# Mutating a nanobody against NifW

The target was NifW, the nitrogenase-stabilizing/protective protein from *Bradyrhizobium*.

Target sequence: MTEFVTSDFLASDLHTWLSQQHHGLRTFKTFQQKLETLSSDDPEQRAVCRLLSGLVGSYIEAFDEAPLPVTVADRAYGRLLDLVASLDLRGNTDRRLADINRIAACDLLH

Starting nanobody, numbered sequentially along the chain: QVQLQESGGGLVQPGGSLRLSCAASGRISSSMAMSWFRQAPGKEREFVAVAYGKIGKTFYADSVQGRFTVSRDDAKNTVYLQMNSLKPEDTAVYYCAIGRSRGGDEEYEYWGQGTQVTVSS

In silico complex, binder last:
């Protein structure tokens, strides 16, 4: 007895999805929502998704209700995209500490 | 309602310096971004610099990074742009823009009338 429910979005889909988006604050908000869902539903990717969500959340809070010039948005988007591309989101745990540290070192407000 | 008035523009030789000021007639909160834009003849208006009070950060267009410094004095309702090492391509009308988002990422609540900066070769 299975209702048709698909959890089609995996952590390994994050980079491709992000690469197709506009660079505005709404993209970051939507990305954070996906990360929170993944952190709830995917125990193997939970820590990475939660840490990424925190990084993105700090950026969202910084520019909430503030104008965001295209130059600033493009830099932050590019940095986030490069970070996500660098992560092993298909899950060899041997890389997990390095990936967590890479996220922790990133500053989207730089 | 806030009115913005730029000052400090003028004629300067290449390599020179100018300091622009933008005074607001009303109260400016730390949640408002304070920005400078410029428009050269025949070109679209372009972002120059922004100061965010809430996060205490400044950001610059690539073409001015390292030469221009934006600062804000919230107590005086004023934003400044220190322009050093000026080049002929910096020639433009410079506009002050202050406010919160109005529905677009570069939409500011208040705009000044502009001040001319001319860097003569």
């Amino acid at each position: 007895m299975t209702e048709f429910v698909t959890s089609d979005f995996l952590a390994s889909d994050l980079h491709t999805w992000l690469s197709q988006q506009h660079h505005g604050l709404r993209t970051f908000k939507t990305f954070q929502q996906k990360l929170e869902t993944l952190s709830s539903d995917d125990p193997e990717q939970r820590a990475v998704c939660r840490l990424l969500s925190g990084l993105v959340g700090s950026y969202i809070e910084a520019f909430d209700e503030a104008p965001l010039p295209v130059t600033v948005a493009d830099r932050a988007y590019g940095r986030l995209l490069d970070l996500v591309a660098s992560l092993d989101l298909r899950g060899n745990t041997d890389r997990r500490l390095a990936d967590i540290n890479r996220i922790a070192a990133c500053d989207l407000l730089h | 309602q806030v009115q913005l008035q730029e000052s400090g523009g003028g004629l300067v030789q290449p390599g020179g310096s100018l300091r622009l000021s933008c005074a607001a007639s009303g109260r400016i909160s730390s949640s408002m971004a304070m920005s400078w834009f410029r428009q050269a003849p025949g070109k679209e208006r372009e972002f120059v610099a922004v100061a965010y009070g809430k996060i205490g950060k400044t950001f610059y267009a690539d073409s001015v990074q390292g030469r221009f410094t934006v600062s804000r004095d919230d107590a005086k309702n004023t934003v400044y742009l220190q322009m050093n090492s000026l080049k002929p391509e910096d020639t433009a009308v410079y506009y002050c823009a202050i406010g919160r988002s109005r529905g677009g990422d570069e939409e500011y609540e208040y705009w000044g009338q502009g001040t001319q900066v001319t860097v003569s070769s």

All structures and binding effects described here were computed, and none was measured.

## Design 1: alanine in place of Phe59

Alanine in place of Phe59, in the binder's CDR2, was predicted to be strongly affinity-reducing. The phenylalanine ring had rested against the target's Phe63, Val72 and Leu109, and without it the binder had no reliable modelled pose. A methyl group was probably too small to cover this hydrophobic patch. The starting sequence remained the working design.

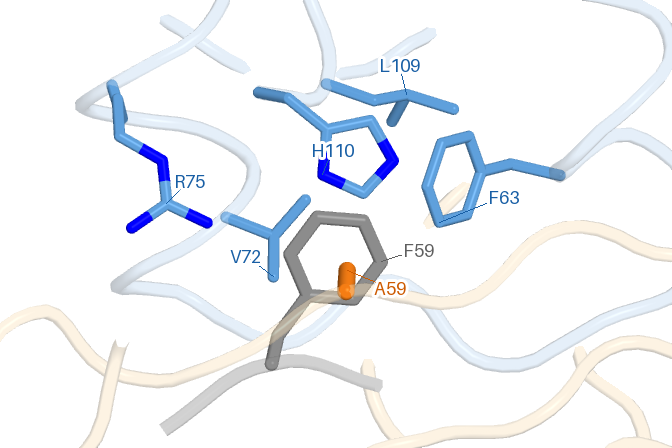
Alanine in place of Phe59 near the target's Phe63, Val72 and Leu109, with the old side chain in gray, the new one in orange and target residues in blue. Only one of the repeated predictions is pictured each time, with dashes for its possible hydrogen bonds; some don't hold up in repeat predictions, and the text doesn't count them.

## Design 2: glutamate in place of Tyr52

When glutamate went in place of Tyr52, also in CDR2, predicted binding went down sharply. The tyrosine had packed against the target's Phe63 and Ala66 and hydrogen-bonded to the backbone of Pro67. The mutant could not be placed with confidence and was dropped. Losing the ring and bringing a charge onto a nonpolar surface may both have hurt.

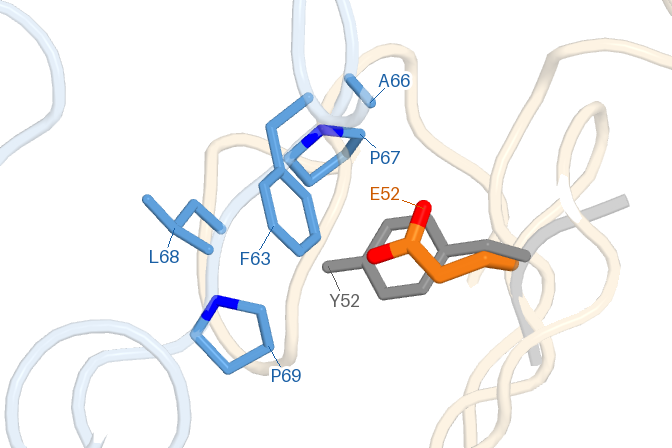
Glutamate in place of Tyr52, overlaid on the earlier pose beside the target's Phe63, Ala66 and Pro67.

## Design 3: glutamate in place of Asp105

The binder's CDR3 was modified with glutamate in place of Asp105, and its predicted affinity rose. Aspartate had packed against the target's Leu68 and shared a backbone hydrogen bond with it, whereas glutamate only grazed Ala66, Pro67 and Leu68.

The gains appeared elsewhere. The binder's Gly103 and Gly104 formed backbone hydrogen bonds with the target's Asp64 and Phe63, respectively, and its Lys57 settled against the target's Leu109. The longer side chain may have let CDR3 sit differently along the target's backbone. This became the working design.

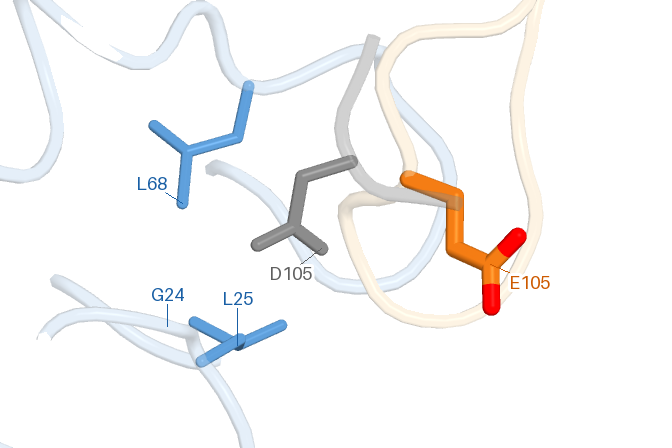
Glutamate in place of Asp105, with the target's Gly24, Leu25 and Leu68.

## Design 4: tyrosine in place of Ser101

Tyrosine in place of Ser101 in CDR3 came out as strongly affinity-reducing in the prediction. Serine had lain against the target's loop, touching Ala66 and Pro67 and making backbone hydrogen bonds with Glu65 and Ala66. No dependable pose emerged with tyrosine, whose ring probably could not fit where the two backbones ran so close. Serine stayed.

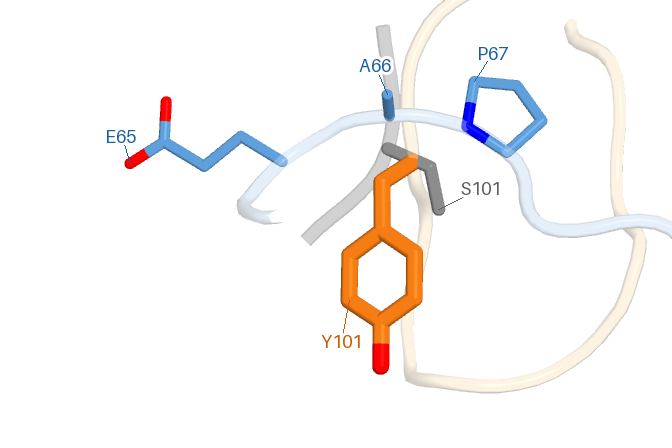
Tyrosine in place of Ser101, next to the target's Glu65, Ala66 and Pro67.

## Design 5: threonine in place of Phe59

With threonine in place of Phe59, computed binding went down steeply. The ring's packing against the target's Phe63, Val72 and Leu109 gave way to an uncertain pose, as it had with alanine. Threonine is short and partly polar, so it presumably could not span the patch either. The mutation was discarded.

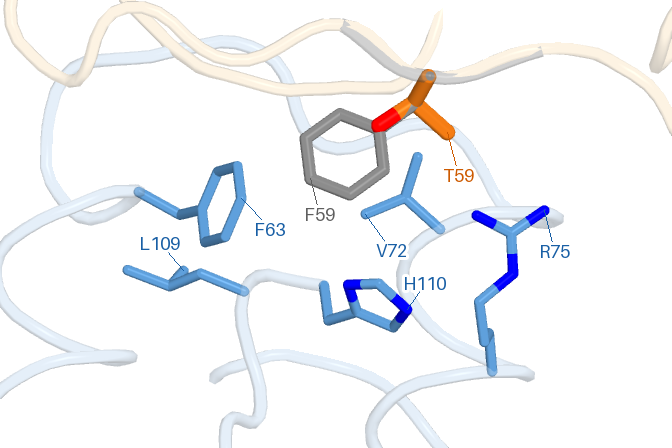
Threonine in place of Phe59, overlaid on the earlier pose near the target's Phe63, Val72 and Leu109.

## Design 6: valine in place of Gly104

Valine in place of Gly104 altered CDR3, and modelled affinity fell a long way. The glycine backbone had been hydrogen-bonded to the target's Phe63 and Leu68, but the mutant found no convincing pose. Glycine can approach closely and adopt backbone angles that other residues resist, and valine may have interfered with either. The working design kept its glycine.

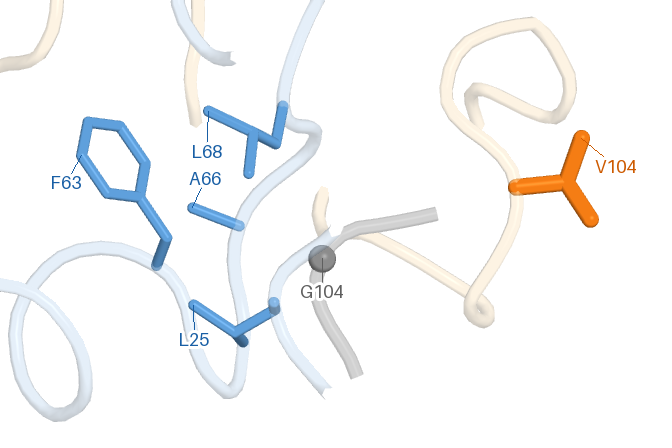
Valine in place of Gly104, overlaid on the earlier pose with the target's Leu25, Phe63, Ala66 and Leu68.

## Design 7: threonine in place of Ser101

The prediction for threonine in place of Ser101 was a large loss of affinity. Serine's close fit along the target's Glu65, Ala66 and Pro67 was replaced by an unreliable pose. Threonine keeps the hydroxyl and adds only a methyl group, so the site seemed intolerant of even a little extra bulk or branching. The mutation was not kept.

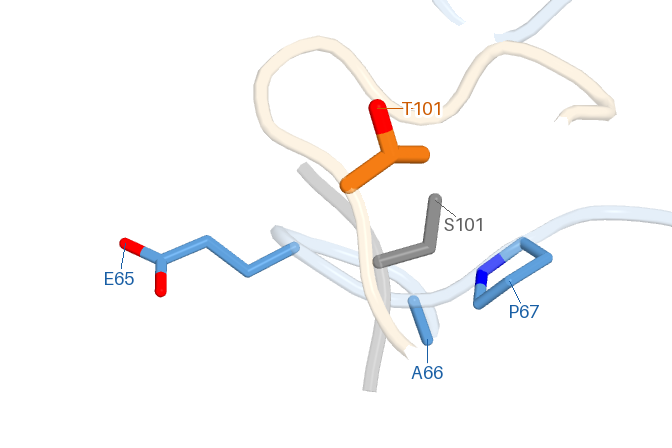
Threonine in place of Ser101, beside the target's Glu65, Ala66 and Pro67.

## Design 8: glycine in place of Ser101

When glycine went in place of Ser101, predicted binding went down. It kept the backbone hydrogen bond to the target's Ala66, but lost the one to Glu65 and the packing against Ala66 and Pro67. The binder's Lys57 also left the target's Leu109, and the backbone bond to the target's Leu68 passed from Gly104 to Glu105.

Serine was retained. It appeared to be small enough to fit where tyrosine and threonine could not, while offering packing that glycine lacked.

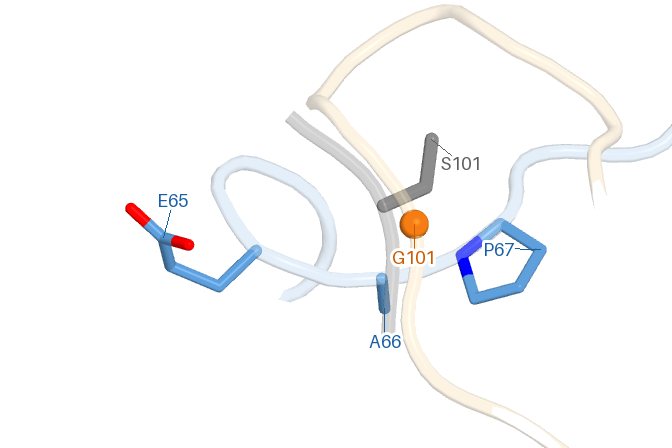
Glycine in place of Ser101, with the target's Glu65, Ala66 and Pro67.

## Design 9: isoleucine in place of Gly104

The binder was given isoleucine in place of Gly104, and its computed affinity fell sharply. Glycine's backbone had bonded to the target's Phe63 and Leu68, while this mutant had no trustworthy pose. Like valine, isoleucine branches right beside the backbone, which likely crowded or distorted the loop. It was set aside.

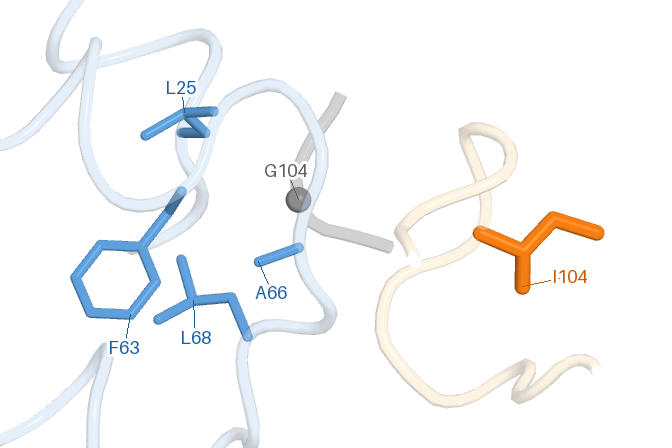
Isoleucine in place of Gly104, overlaid on the earlier pose near the target's Leu25, Phe63, Ala66 and Leu68.

## Design 10: phenylalanine in place of Tyr108

Phenylalanine in place of Tyr108, in CDR3, was predicted to be affinity-enhancing. Tyrosine had packed against the target's Pro67, and phenylalanine reached Pro69 as well. Prolines pair well with aromatic rings, and removing the hydroxyl may have let this ring settle more snugly.

Other contacts shifted too. The binder's Ile55 gained packing on the target's Phe63, and Glu105 took over from Gly104 in bonding to the backbone of the target's Leu68. The binder's Lys57 and Glu106 lost their packing on Leu109 and Pro69, respectively. The working design now carried Glu105 and Phe108.

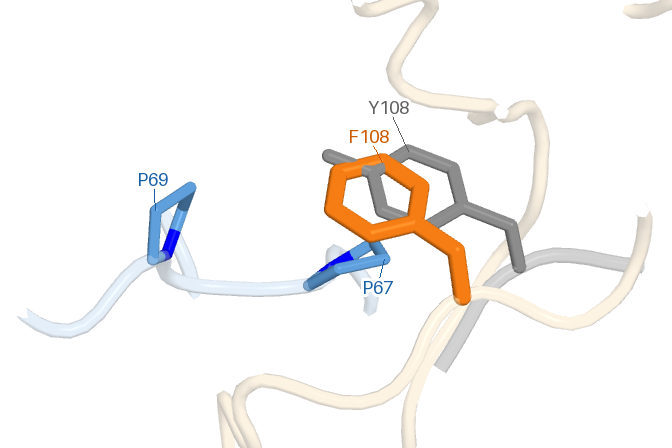
Phenylalanine in place of Tyr108, with the target's Pro67 and Pro69.

## Design 11: leucine in place of Glu107

With leucine in place of Glu107 in CDR3, modelled binding went down. Both residues merely brushed the target's Pro67. The binder's neighboring Glu106 actually gained packing on the target's Leu68 and Pro69 and a hydrogen bond to the backbone of Val70, so the contacts did not explain the decline. Glu107 stayed.

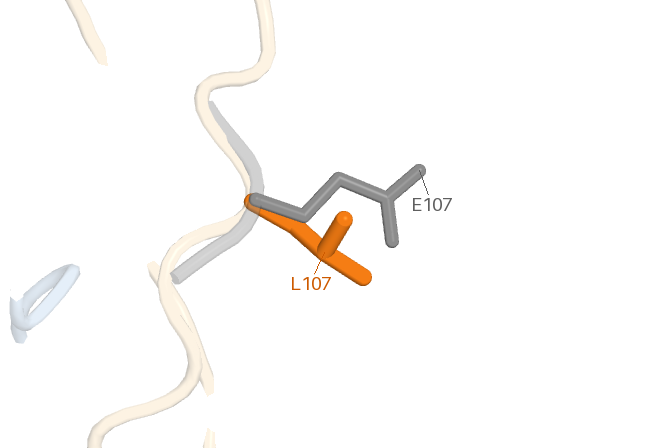
Leucine in place of Glu107, with no target residue close enough to be drawn.

## Design 12: alanine in place of Gly104

Alanine in place of Gly104 modified CDR3, and predicted affinity fell. In this working design, glycine only skimmed the target's Leu25, Phe63, Asp64, Ala66 and Leu68, and alanine made no lasting contact. The binder's Ser101 and Gly103 lost their backbone bonds to the target's Ala66 and Asp64, and its Phe59 lost contact with the target's His110.

Even a methyl group seemed to disturb the loop, in keeping with the larger losses for valine and isoleucine. Glycine was kept.

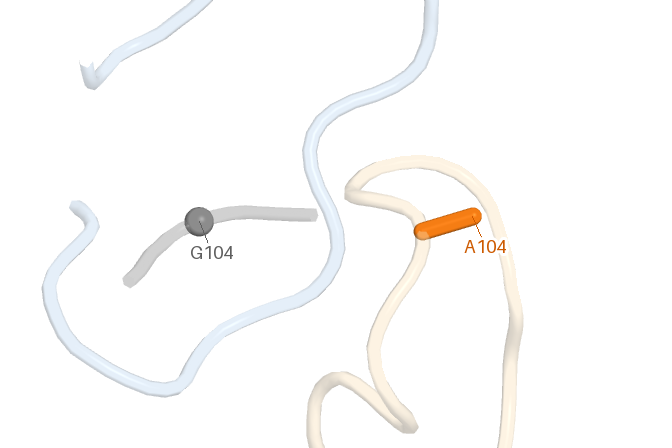
Alanine in place of Gly104, with the old binder overlaid on the new pose and no target residue near enough to draw.

## Design 13: tyrosine in place of Phe59

Tyrosine in place of Phe59 was affinity-enhancing in the prediction. The ring still packed against the target's Phe63, Val72 and Leu109. It gave up contact with His110 but added a hydrogen bond to the backbone of Leu109.

Tyrosine thus preserved the aromatic surface that alanine and threonine had removed, and its hydroxyl probably helped anchor the ring at the edge of the patch. Tyr59 joined Glu105 and Phe108 in the working design.

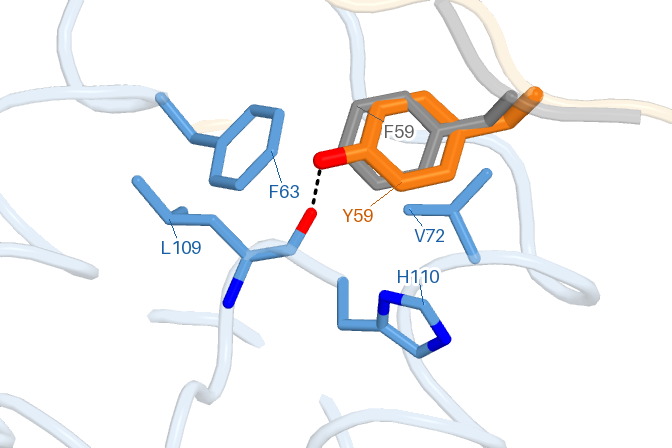
Tyrosine in place of Phe59, with the target's Phe63, Val72, Leu109 and His110.

## Design 14: aspartate in place of Ser30

When aspartate went in place of Ser30 in CDR1, computed binding stayed about flat. Neither residue was in steady contact with the target, so the added charge presumably had little to act on. The working design was unchanged.

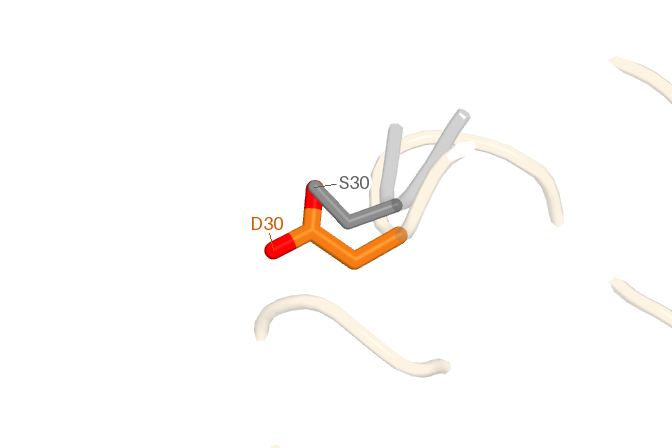
Aspartate in place of Ser30, with no target residue within drawing range.

## Design 15: asparagine in place of Gly99

The binder received asparagine in place of Gly99, near the start of CDR3, and its predicted affinity fell steeply. Glycine had made only slight contact with the target's Pro67, yet the mutant could not be positioned reliably. A side chain here may have crowded that proline or reshaped the loop. The mutation was dropped.

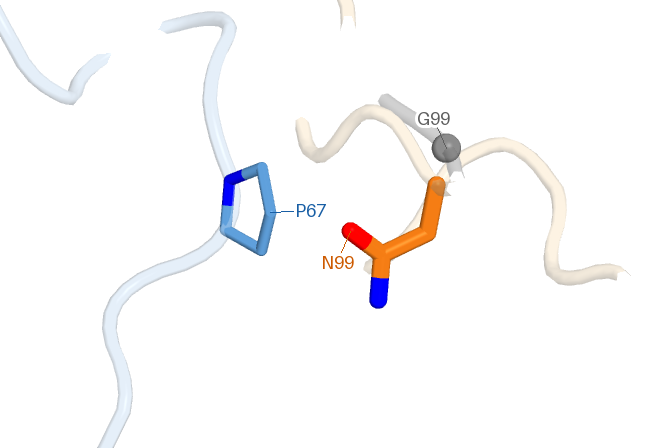
Asparagine in place of Gly99, near the target's Pro67.

## Design 16: tryptophan in place of Glu106

Tryptophan in place of Glu106 in CDR3 was predicted to be strongly affinity-reducing. Glutamate had lain against the target's Val70, while the mutant's pose was left uncertain. Although valine is hydrophobic, a large, rigid indole may not have fitted where a slender, flexible side chain did. Glutamate remained.

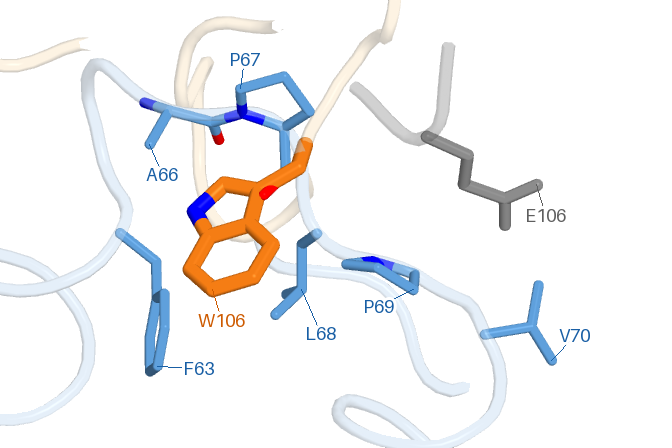
Tryptophan in place of Glu106, overlaid on the earlier pose with the target's Leu68, Pro69 and Val70.

## Design 17: asparagine in place of Gly56

With asparagine in place of Gly56 in CDR2, modelled binding stayed roughly level. The position had no persistent contact with the target before or after, which may be why this glycine tolerated a side chain when those tested in CDR3 did not. The mutation was not carried forward.

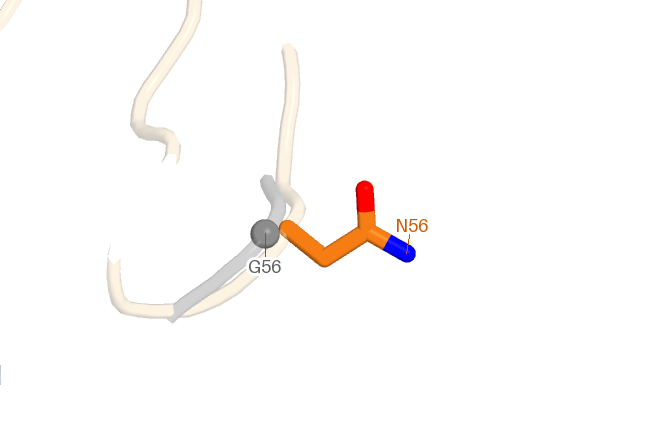
Asparagine in place of Gly56, with no target residue near enough to show.

## Design 18: threonine in place of Ser29

Threonine in place of Ser29 modified CDR1, and predicted affinity held about steady. Neither side chain engaged the target consistently, so the extra methyl group likely had nothing to pack against. The working design kept serine.

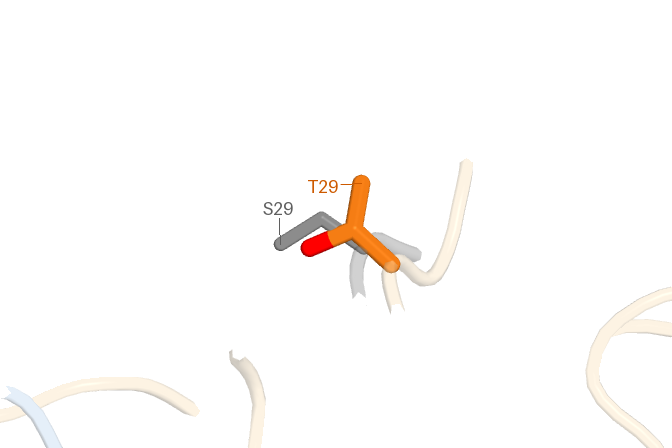
Threonine in place of Ser29, with no target residue close enough to appear.

## What NifW wants from a binder

The best design carried tyrosine in place of Phe59, glutamate in place of Asp105 and phenylalanine in place of Tyr108. It was predicted to bind far better than the starting nanobody, with a confidently modelled interface.

Final sequence: QVQLQESGGGLVQPGGSLRLSCAASGRISSSMAMSWFRQAPGKEREFVAVAYGKIGKTYYADSVQGRFTVSRDDAKNTVYLQMNSLKPEDTAVYYCAIGRSRGGEEEFEYWGQGTQVTVSS

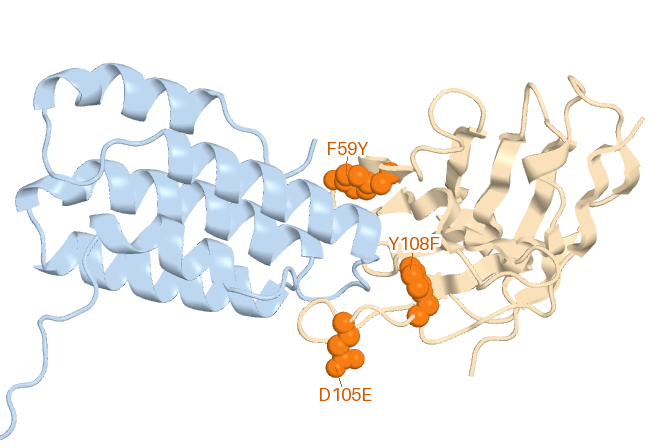
The whole final complex, with the target in pale blue, the binder in pale orange and side chains that differ from the start as orange spheres.

The predictions favored aromatic rings over the target's nonpolar surfaces. The binder's Tyr59 covered Phe63, Val72 and Leu109, its Tyr52 lay against Phe63 and Ala66, and its Phe108 met Pro67 and Pro69. The tyrosines also hydrogen-bonded to the target's backbone, while position 108 did better without a hydroxyl.

They also favored a CDR3 that could lie close along the target's loop from Asp64 to Pro69, with backbone bonds from the binder's Ser101, Gly103 and Glu105. That meant serine at 101, glycine at 99 and 104, and glutamate at 105, 106 and 107.

Several supporting contacts were never tested by mutation. The binder's Ala33, Phe47 and Ile55 added packing, Lys54 bonded to the backbone of the target's Glu61, and Tyr60 and Asp62 held the target's Arg75 through a hydrogen bond and a salt bridge.

The mutations tried at binder positions 29, 30 and 56 made little predicted difference. The predictions argued against small residues at 59, a negative charge at 52, bulky hydrophobic replacements at 106 or 107, and any added bulk at 99, 101 or 104.